User: I have a 94-residue minibinder against a DUF5412 family protein from Bacillales.

Target: MSIQAGYNKYFFTFNDDEGEFYKGPVNSPTDKYTANAYYMPYGGAAGGVKLWVEISYKDEDDQTKTVYYSEANSNFSMKWTNEATLHIKNEEPRFPKSNRSIKLNVENEIYHDRGLACQSWLMKSEYETCYQK

Starting design: MNIFMRIILKILKNSSLETVKEVLQPFEEYFFEVLEEFEENGYYYKKKNKDDDDEKIITFEELQELSSFRKQLLVLLFKKQKADDSEEEKKKKQ

Co-folded model of the target and the binder:
Amino acid sequence: MSIQAGYNKYFFTFNDDEGEFYKGPVNSPTDKYTANAYYMPYGGAAGGVKLWVEISYKDEDDQTKTVYYSEANSNFSMKWTNEATLHIKNEEPRFPKSNRSIKLNVENEIYHDRGLACQSWLMKSEYETCYQK
Amino acid sequence: MNIFMRIILKILKNSSLETVKEVLQPFEEYFFEVLEEFEENGYYYKKKNKDDDDEKIITFEELQELSSFRKQLLVLLFKKQKADDSEEEKKKKQ
């Protein structure tokens, strides 16, 4: 089920305050950024588990922003590959079609597997590049 | 979700993280193979009563049961991983 309402096309923003903490904190090499991951089961019997990553920006008074939002796979990790680039592994190694792993520059890139953040007019000022699956 | 899946989840709730991973891995291999075939072949057209055919045909309802079981296994995995991480942090502070 993925009925996309007209509201989501224009007004989607991340709202993940009700998730459960999963992993973190993972600090960038110079501690400018901290990544934390959260999950939440959704829907009934036919639903799934969604997972997102919040970044805390030390230079912006620890303001947080969600940069990654996706269906969860069983193999998840976060690793900084340089000061601003976070490699998010979210995969089932034996099923490549479910792979949602990505490297994100947390200053200007976001990921939403269904693309809702990429379509939303409210989100346009929050990134330079929005990836989807 | 059928009774056997619920019994397995109940047992796994009290099992180690490693045991949950050992159950999850082969189940997810099966689940994603089924999902791929469903997407390619449109199994929802094969809901008719030909289940006594030797061919293994997965109905949409069976896919929903598998999906629900996967969801619960993932939640359990995440909860156990979170608990192990918390215990490790606790030991570092002592």

How does the binder sit?

Model: It uses two helices. On helix 3, F78 nestles among target Y22, Y39, V49, L51 and A72, and L74 rests against target V49 and S74. K71 hydrogen-bonds to the target backbone at Y42, G43 and G44, while R70 bonds to target A72 and N73 and forms a salt bridge with E92. From helix 2, E29 and E36 pair with target R94 and K97, and F32 lies against target E92, F95 and S98.

All structures and binding changes here are computed predictions, not measurements. Each trial is compared with the baseline, the best design so far.

User: Would L74Y+L77Y hurt the binder's grip on the target?

Model: Yes, predicted binding weakens sharply. Both helix 3 leucines touch target S74, and binder L74 also meets target V49. With tyrosines, the binder has no reliable placement. The rings may be too bulky, though either could be responsible.

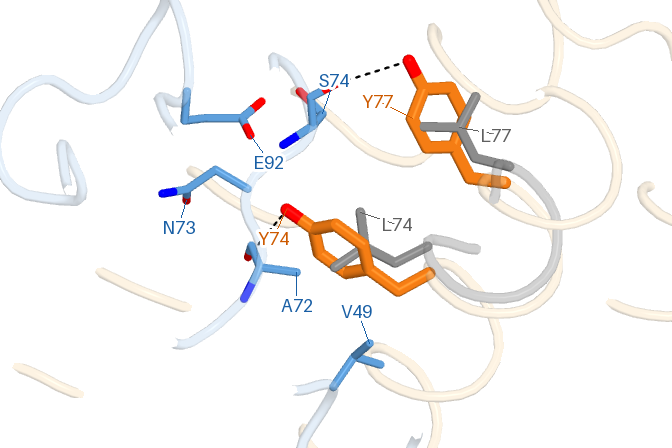
L74Y+L77Y near target V49 and S74, with old side chains gray, new ones orange and target residues blue. Each close-up shows one of several predicted models, with close polar atoms joined by dashes; the text goes by what most predictions agree on, which may be fewer bonds.

User: What's the binding outcome of E28D+E29M?

Model: No meaningful shift is predicted, so the baseline stays. On helix 2, the shorter D28 loses the hydrogen bond to target S74 and remains near the like charge of target E92. M29 still touches target R94 but cannot form a salt bridge. Neither lost bond appears essential.

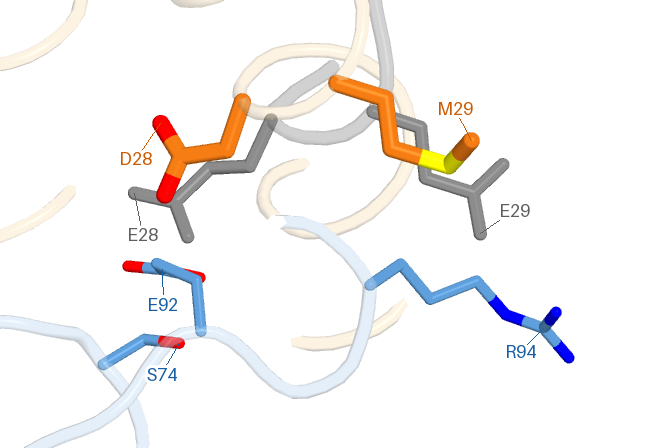
E28D+E29M beside target S74, E92 and R94.

User: Does L77F+K82M leave the target bound more firmly?

Model: No, less firmly, by the prediction. In the baseline, these helix 3 positions touch target S74 and F21 respectively. The variant's pose is uncertain, so contacts cannot show whether the larger ring or the methionine is the problem.

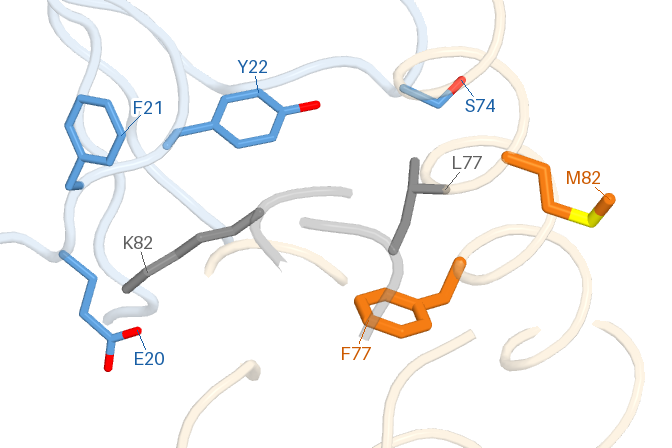
L77F+K82M laid onto the earlier pose, near target F21, Y22 and S74.

User: Could Q64E+D85N boost binding?

Model: No, predicted binding stays level, and the baseline stands. These helix 3 residues only graze the target, position 64 near A45 and position 85 near K23, before and after. Binder E29 gains contact with target F95 and binder Q81 a hydrogen bond to target Y22, without evident benefit.

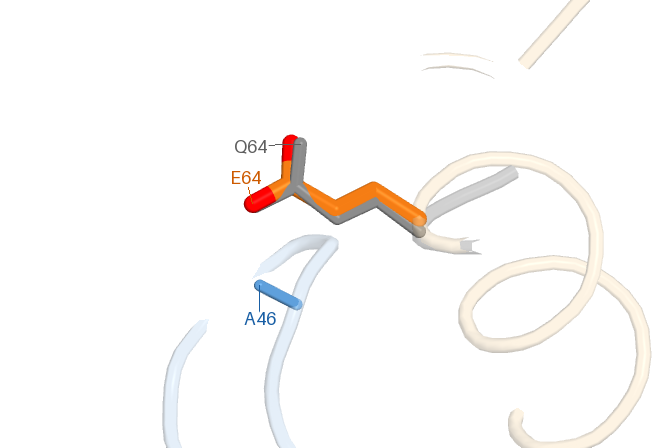
Q64E beside target A46.

User: Is E40A+R70F predicted to improve on the baseline?

Model: No, it is a large step backward, with no dependable pose. E40 on helix 2 merely brushes target K97, whereas R70 bonds to target A72, N73 and E92. Phenylalanine cannot replace those polar bonds, making R70F the likelier cause.

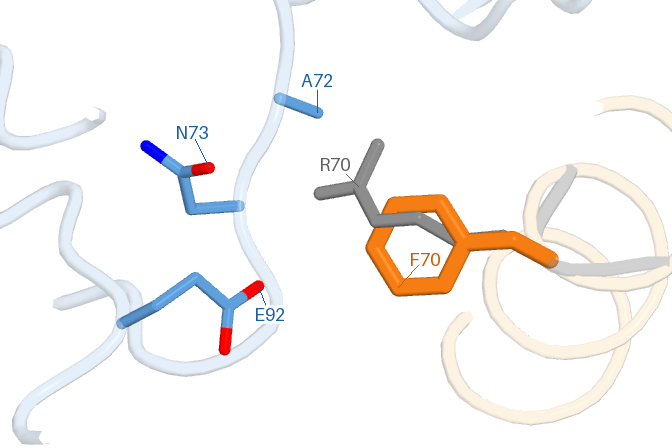
R70F laid onto the earlier pose, near target A72, N73 and E92.

User: Would E28N+F32Y weaken the grip?

Model: No, it is predicted to improve it, and both substitutions enter the baseline. N28 gives up the bond to target S74 and hydrogen-bonds to target E92, where glutamate had put two negative charges together. Y32 keeps only target F95 of its former partners, and binder L74 gains target A72. Relieving repulsion plausibly helps, since D28 kept the charge and brought no gain, but the tyrosine may contribute.

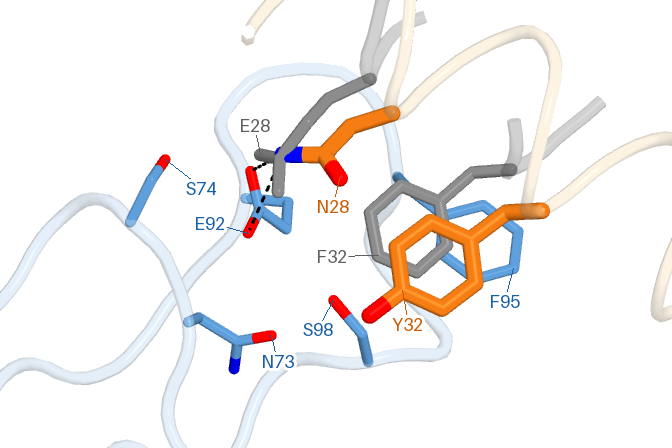
E28N+F32Y beside target S74, E92, F95 and S98.

User: What does Q72N+K82A do to binding?

Model: The prediction is an improvement, and both are carried forward. Binder position 72 on helix 3 has no lasting target contact either way. K82 touches target F21 and bonds to its backbone, while A82 only skims target F21 and Y22. The contacts don't explain the gain.

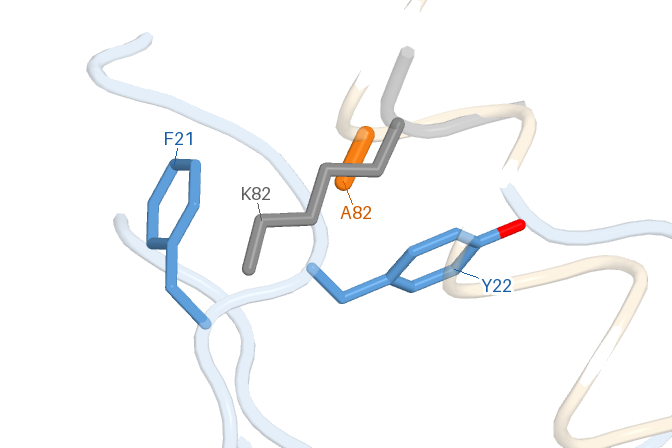
K82A beside target F21 and Y22.

User: Is the target held more firmly with N28F+K71L?

Model: No, far less firmly in the prediction. F28 touches target S74 and E92 but loses the hydrogen bond to E92. L71 still meets target G48, yet cannot bond to the backbone of target Y42, G43 and G44, whose carbonyls presumably suit lysine's amino group. Salt bridges from binder R70 to target E92 and binder D85 to target K23 also vanish. Losing polar bonds at either substituted site could explain the drop.

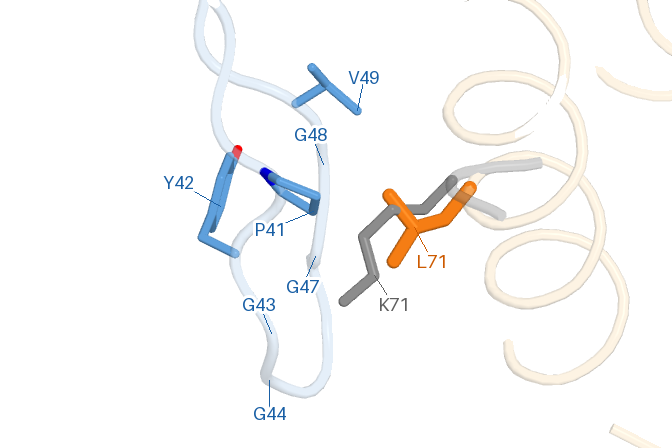
K71L beside target Y42, G43, G44 and G48.

User: Could L24S+R70T strengthen binding?

Model: No, predicted binding falls steeply, and no convincing pose emerges. L24 on helix 2 hardly reaches target S74, while R70 pairs with target E92. Threonine is short and uncharged, so suspicion again falls on replacing the arginine.

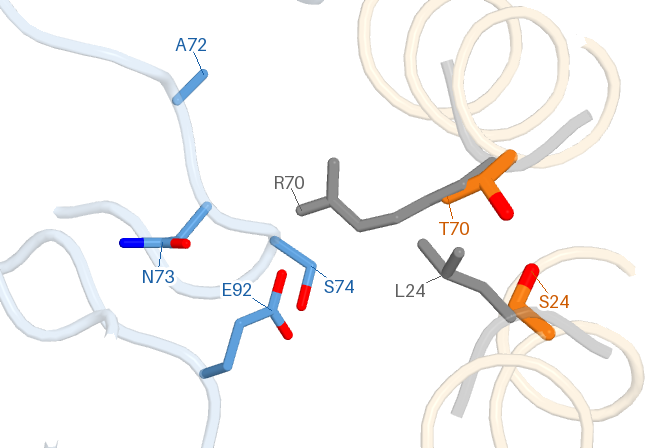
L24S+R70T laid onto the earlier pose, near target N73, S74 and E92.

User: Would E29N+L74E be an improvement?

Model: No, a large predicted setback, with the binder's position left unresolved. E29 had a salt bridge to target R94, and binder L74 lay against target V49, A72 and S74. Since M29 lost that bridge harmlessly, the likelier problem is putting a negative charge into a partly nonpolar site.

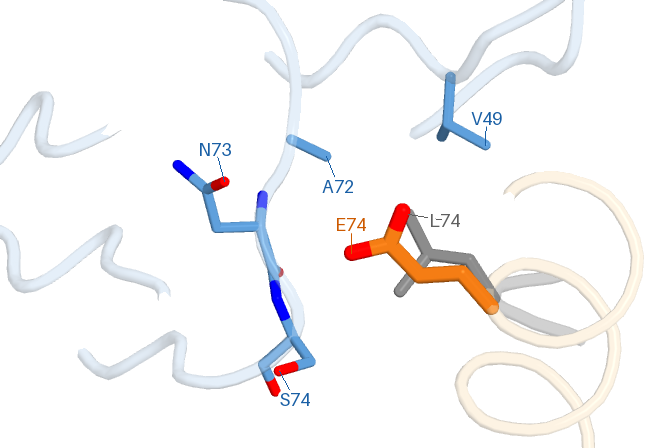
L74E beside target V49, A72, N73 and S74.

User: Would N28Y+F78I hurt the grip?

Model: Yes, it is expected to weaken binding. Y28 touches target E92 without hydrogen-bonding to it. I78 retains target Y22 and Y39 but loses L51 and A72, suggesting it fills the hydrophobic pocket less fully than phenylalanine. Binder R70 also loses its bridge to target E92. Either substitution could matter.

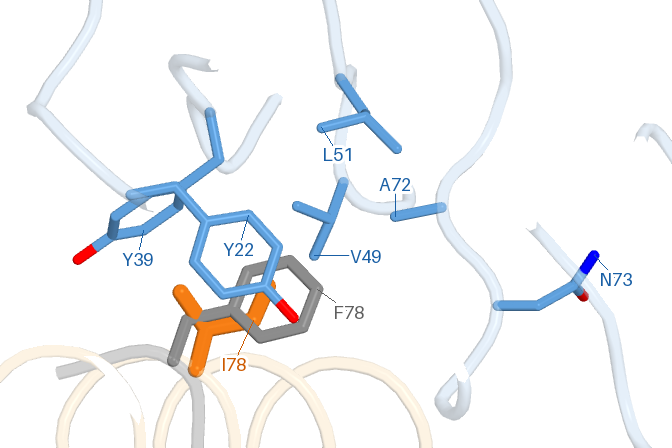
F78I among target Y22, Y39, L51 and A72.

User: What's the outcome of L74I+Q81K?

Model: A large predicted reduction. Binder I74 keeps target V49 and S74 but loses A72, and K81, further along helix 3, touches target Y22 as glutamine did. Those changes are small for such a drop. Isoleucine's branching near the backbone may fit poorly, or the new lysine may repel target K23.

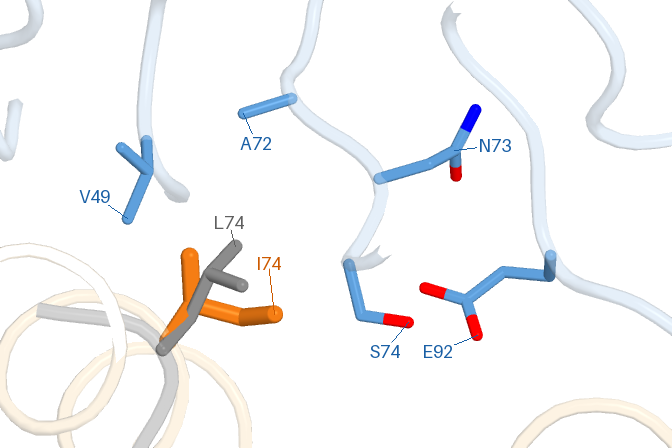
L74I beside target V49, A72 and S74.

User: Does S67T+Q81E hold the target more firmly?

Model: Yes, more firmly in the model, so both join the baseline. On helix 3, T67 trades serine's hydrogen bond to the target A45 backbone for light contact with target A45, A46 and G47. E81 stays against target Y22 and adds a hydrogen bond to it. An acid near target K23 would fit both this gain and the loss with K81, though neither trial isolates it.

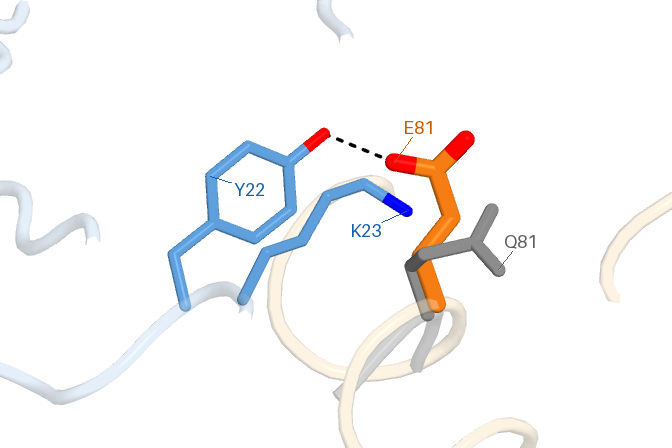
Q81E beside target Y22 and K23.

User: Could L74Q+S86A boost binding?

Model: Yes, it is predicted to, and both are kept. Binder Q74 retains target V49 and A72, lets go of S74 and hydrogen-bonds to the target N73 backbone. Its neutral amide can donate that bond, which leucine, isoleucine and charged glutamate cannot. Position 86 on helix 3 makes no consistent contact before or after, so glutamine is the likelier contributor.

Helix 2 also gains contacts: binder K21 bonds to target N75, while binder L24 and Q25 engage target S74. Binder Y32 and R70 lose target E92, and binder K71 loses target P41.

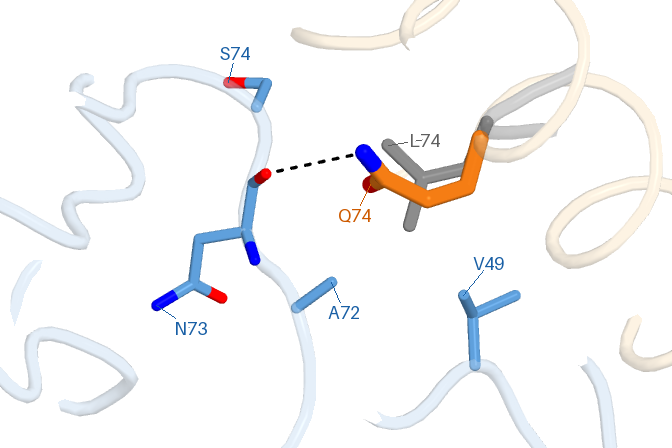
L74Q beside target V49, A72, N73 and S74.

User: Does R70D+Q74F improve on the baseline?

Model: No, predicted binding is far worse, with no trustworthy pose. In this baseline, R70 pairs with target E71, which aspartate would tend to repel. Binder F74 adds bulk and cannot bond to the target N73 backbone as glutamine does. Either could be damaging.

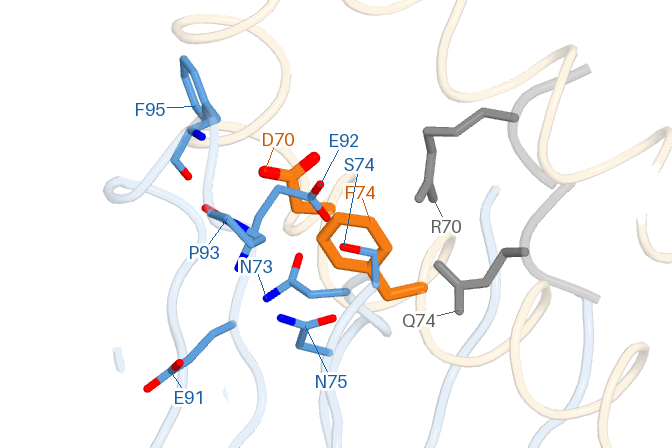
R70D+Q74F laid onto the earlier pose, near target N73, S74 and E92.

User: Would Y32H+E33F loosen the grip?

Model: No, predicted binding holds steady, leaving the baseline unchanged. On helix 2, H32 rests against target F95 as tyrosine did, suggesting that either ring serves. E33 only grazed target F95, and F33 makes no persistent contact. Binder E81 gains contact with target K23.

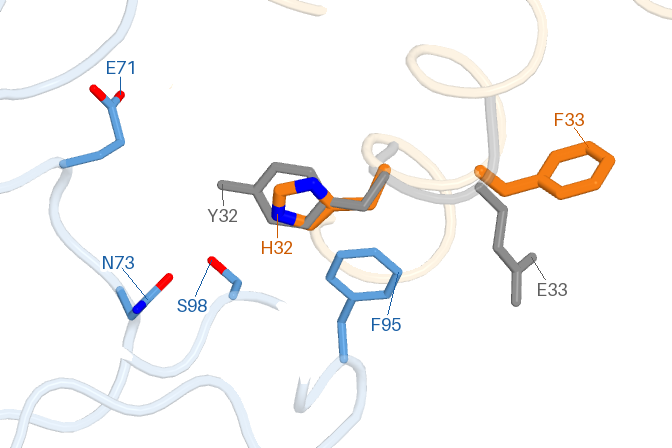
Y32H+E33F near target N73, F95 and S98.

User: What's the binding outcome of R70M+F78M?

Model: A large predicted reduction, and the pose becomes unreliable. Methionine cannot keep the salt bridge from binder R70 to target E71. At position 78, a flexible chain replaces the ring that fits among target Y22, Y39, V49, L51 and A72. Both losses are plausible causes.

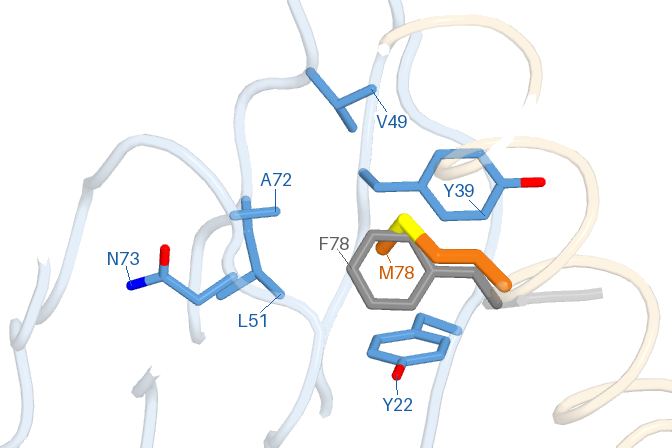
F78M among target Y22, Y39, V49, L51 and A72.

User: Which design comes out best overall?

Model: The one carrying E28N+F32Y+S67T+Q72N+L74Q+Q81E+K82A+S86A. Its predicted binding is far better than the starting design's, and its interface is modelled with confidence.

Final design: MNIFMRIILKILKNSSLETVKEVLQPFNEYFYEVLEEFEENGYYYKKKNKDDDDEKIITFEELQELTSFRKNLQVLLFKKEAADDAEEEKKKKQ

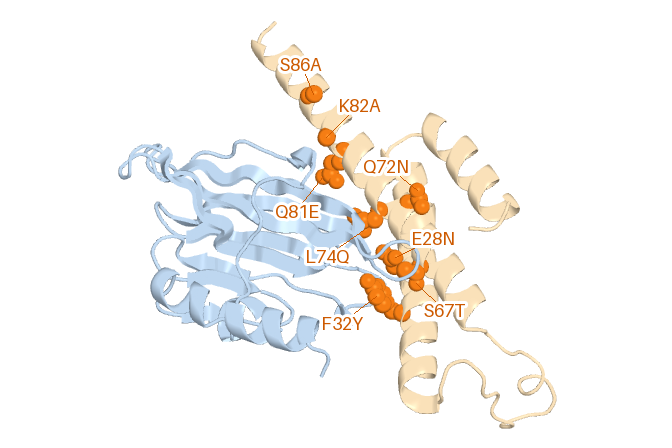
The whole final complex, with the target pale blue, the binder pale orange and side chains that differ from the start as orange spheres.

User: What does this target want from a binder?

Model: The predictions favor a hydrophobic anchor surrounded by specific polar bonds, although paired substitutions make individual credit an inference. On helix 3, that means F78 filling the pocket at target Y22, Y39, V49 and L51, K71 bonding to the target backbone around Y42 to G44, and R70 reaching target E71 or E92. Binder position 74 does best with glutamine, which combines packing with a bond to the target N73 backbone. Position 81 favors glutamate, which in the final design engages target Y22 and forms a salt bridge with K23.

On helix 2, the predictions favor a small neutral amide at position 28, facing target E92, and accept different rings at 32, against target F95. Positions 29 and 33 appear more forgiving.

They argue against replacing binder R70, K71 or F78, and against large rings at binder positions 28, 74 and 77. Glutamate or isoleucine at 74 and lysine at 81 also appear only in variants with weaker predicted binding.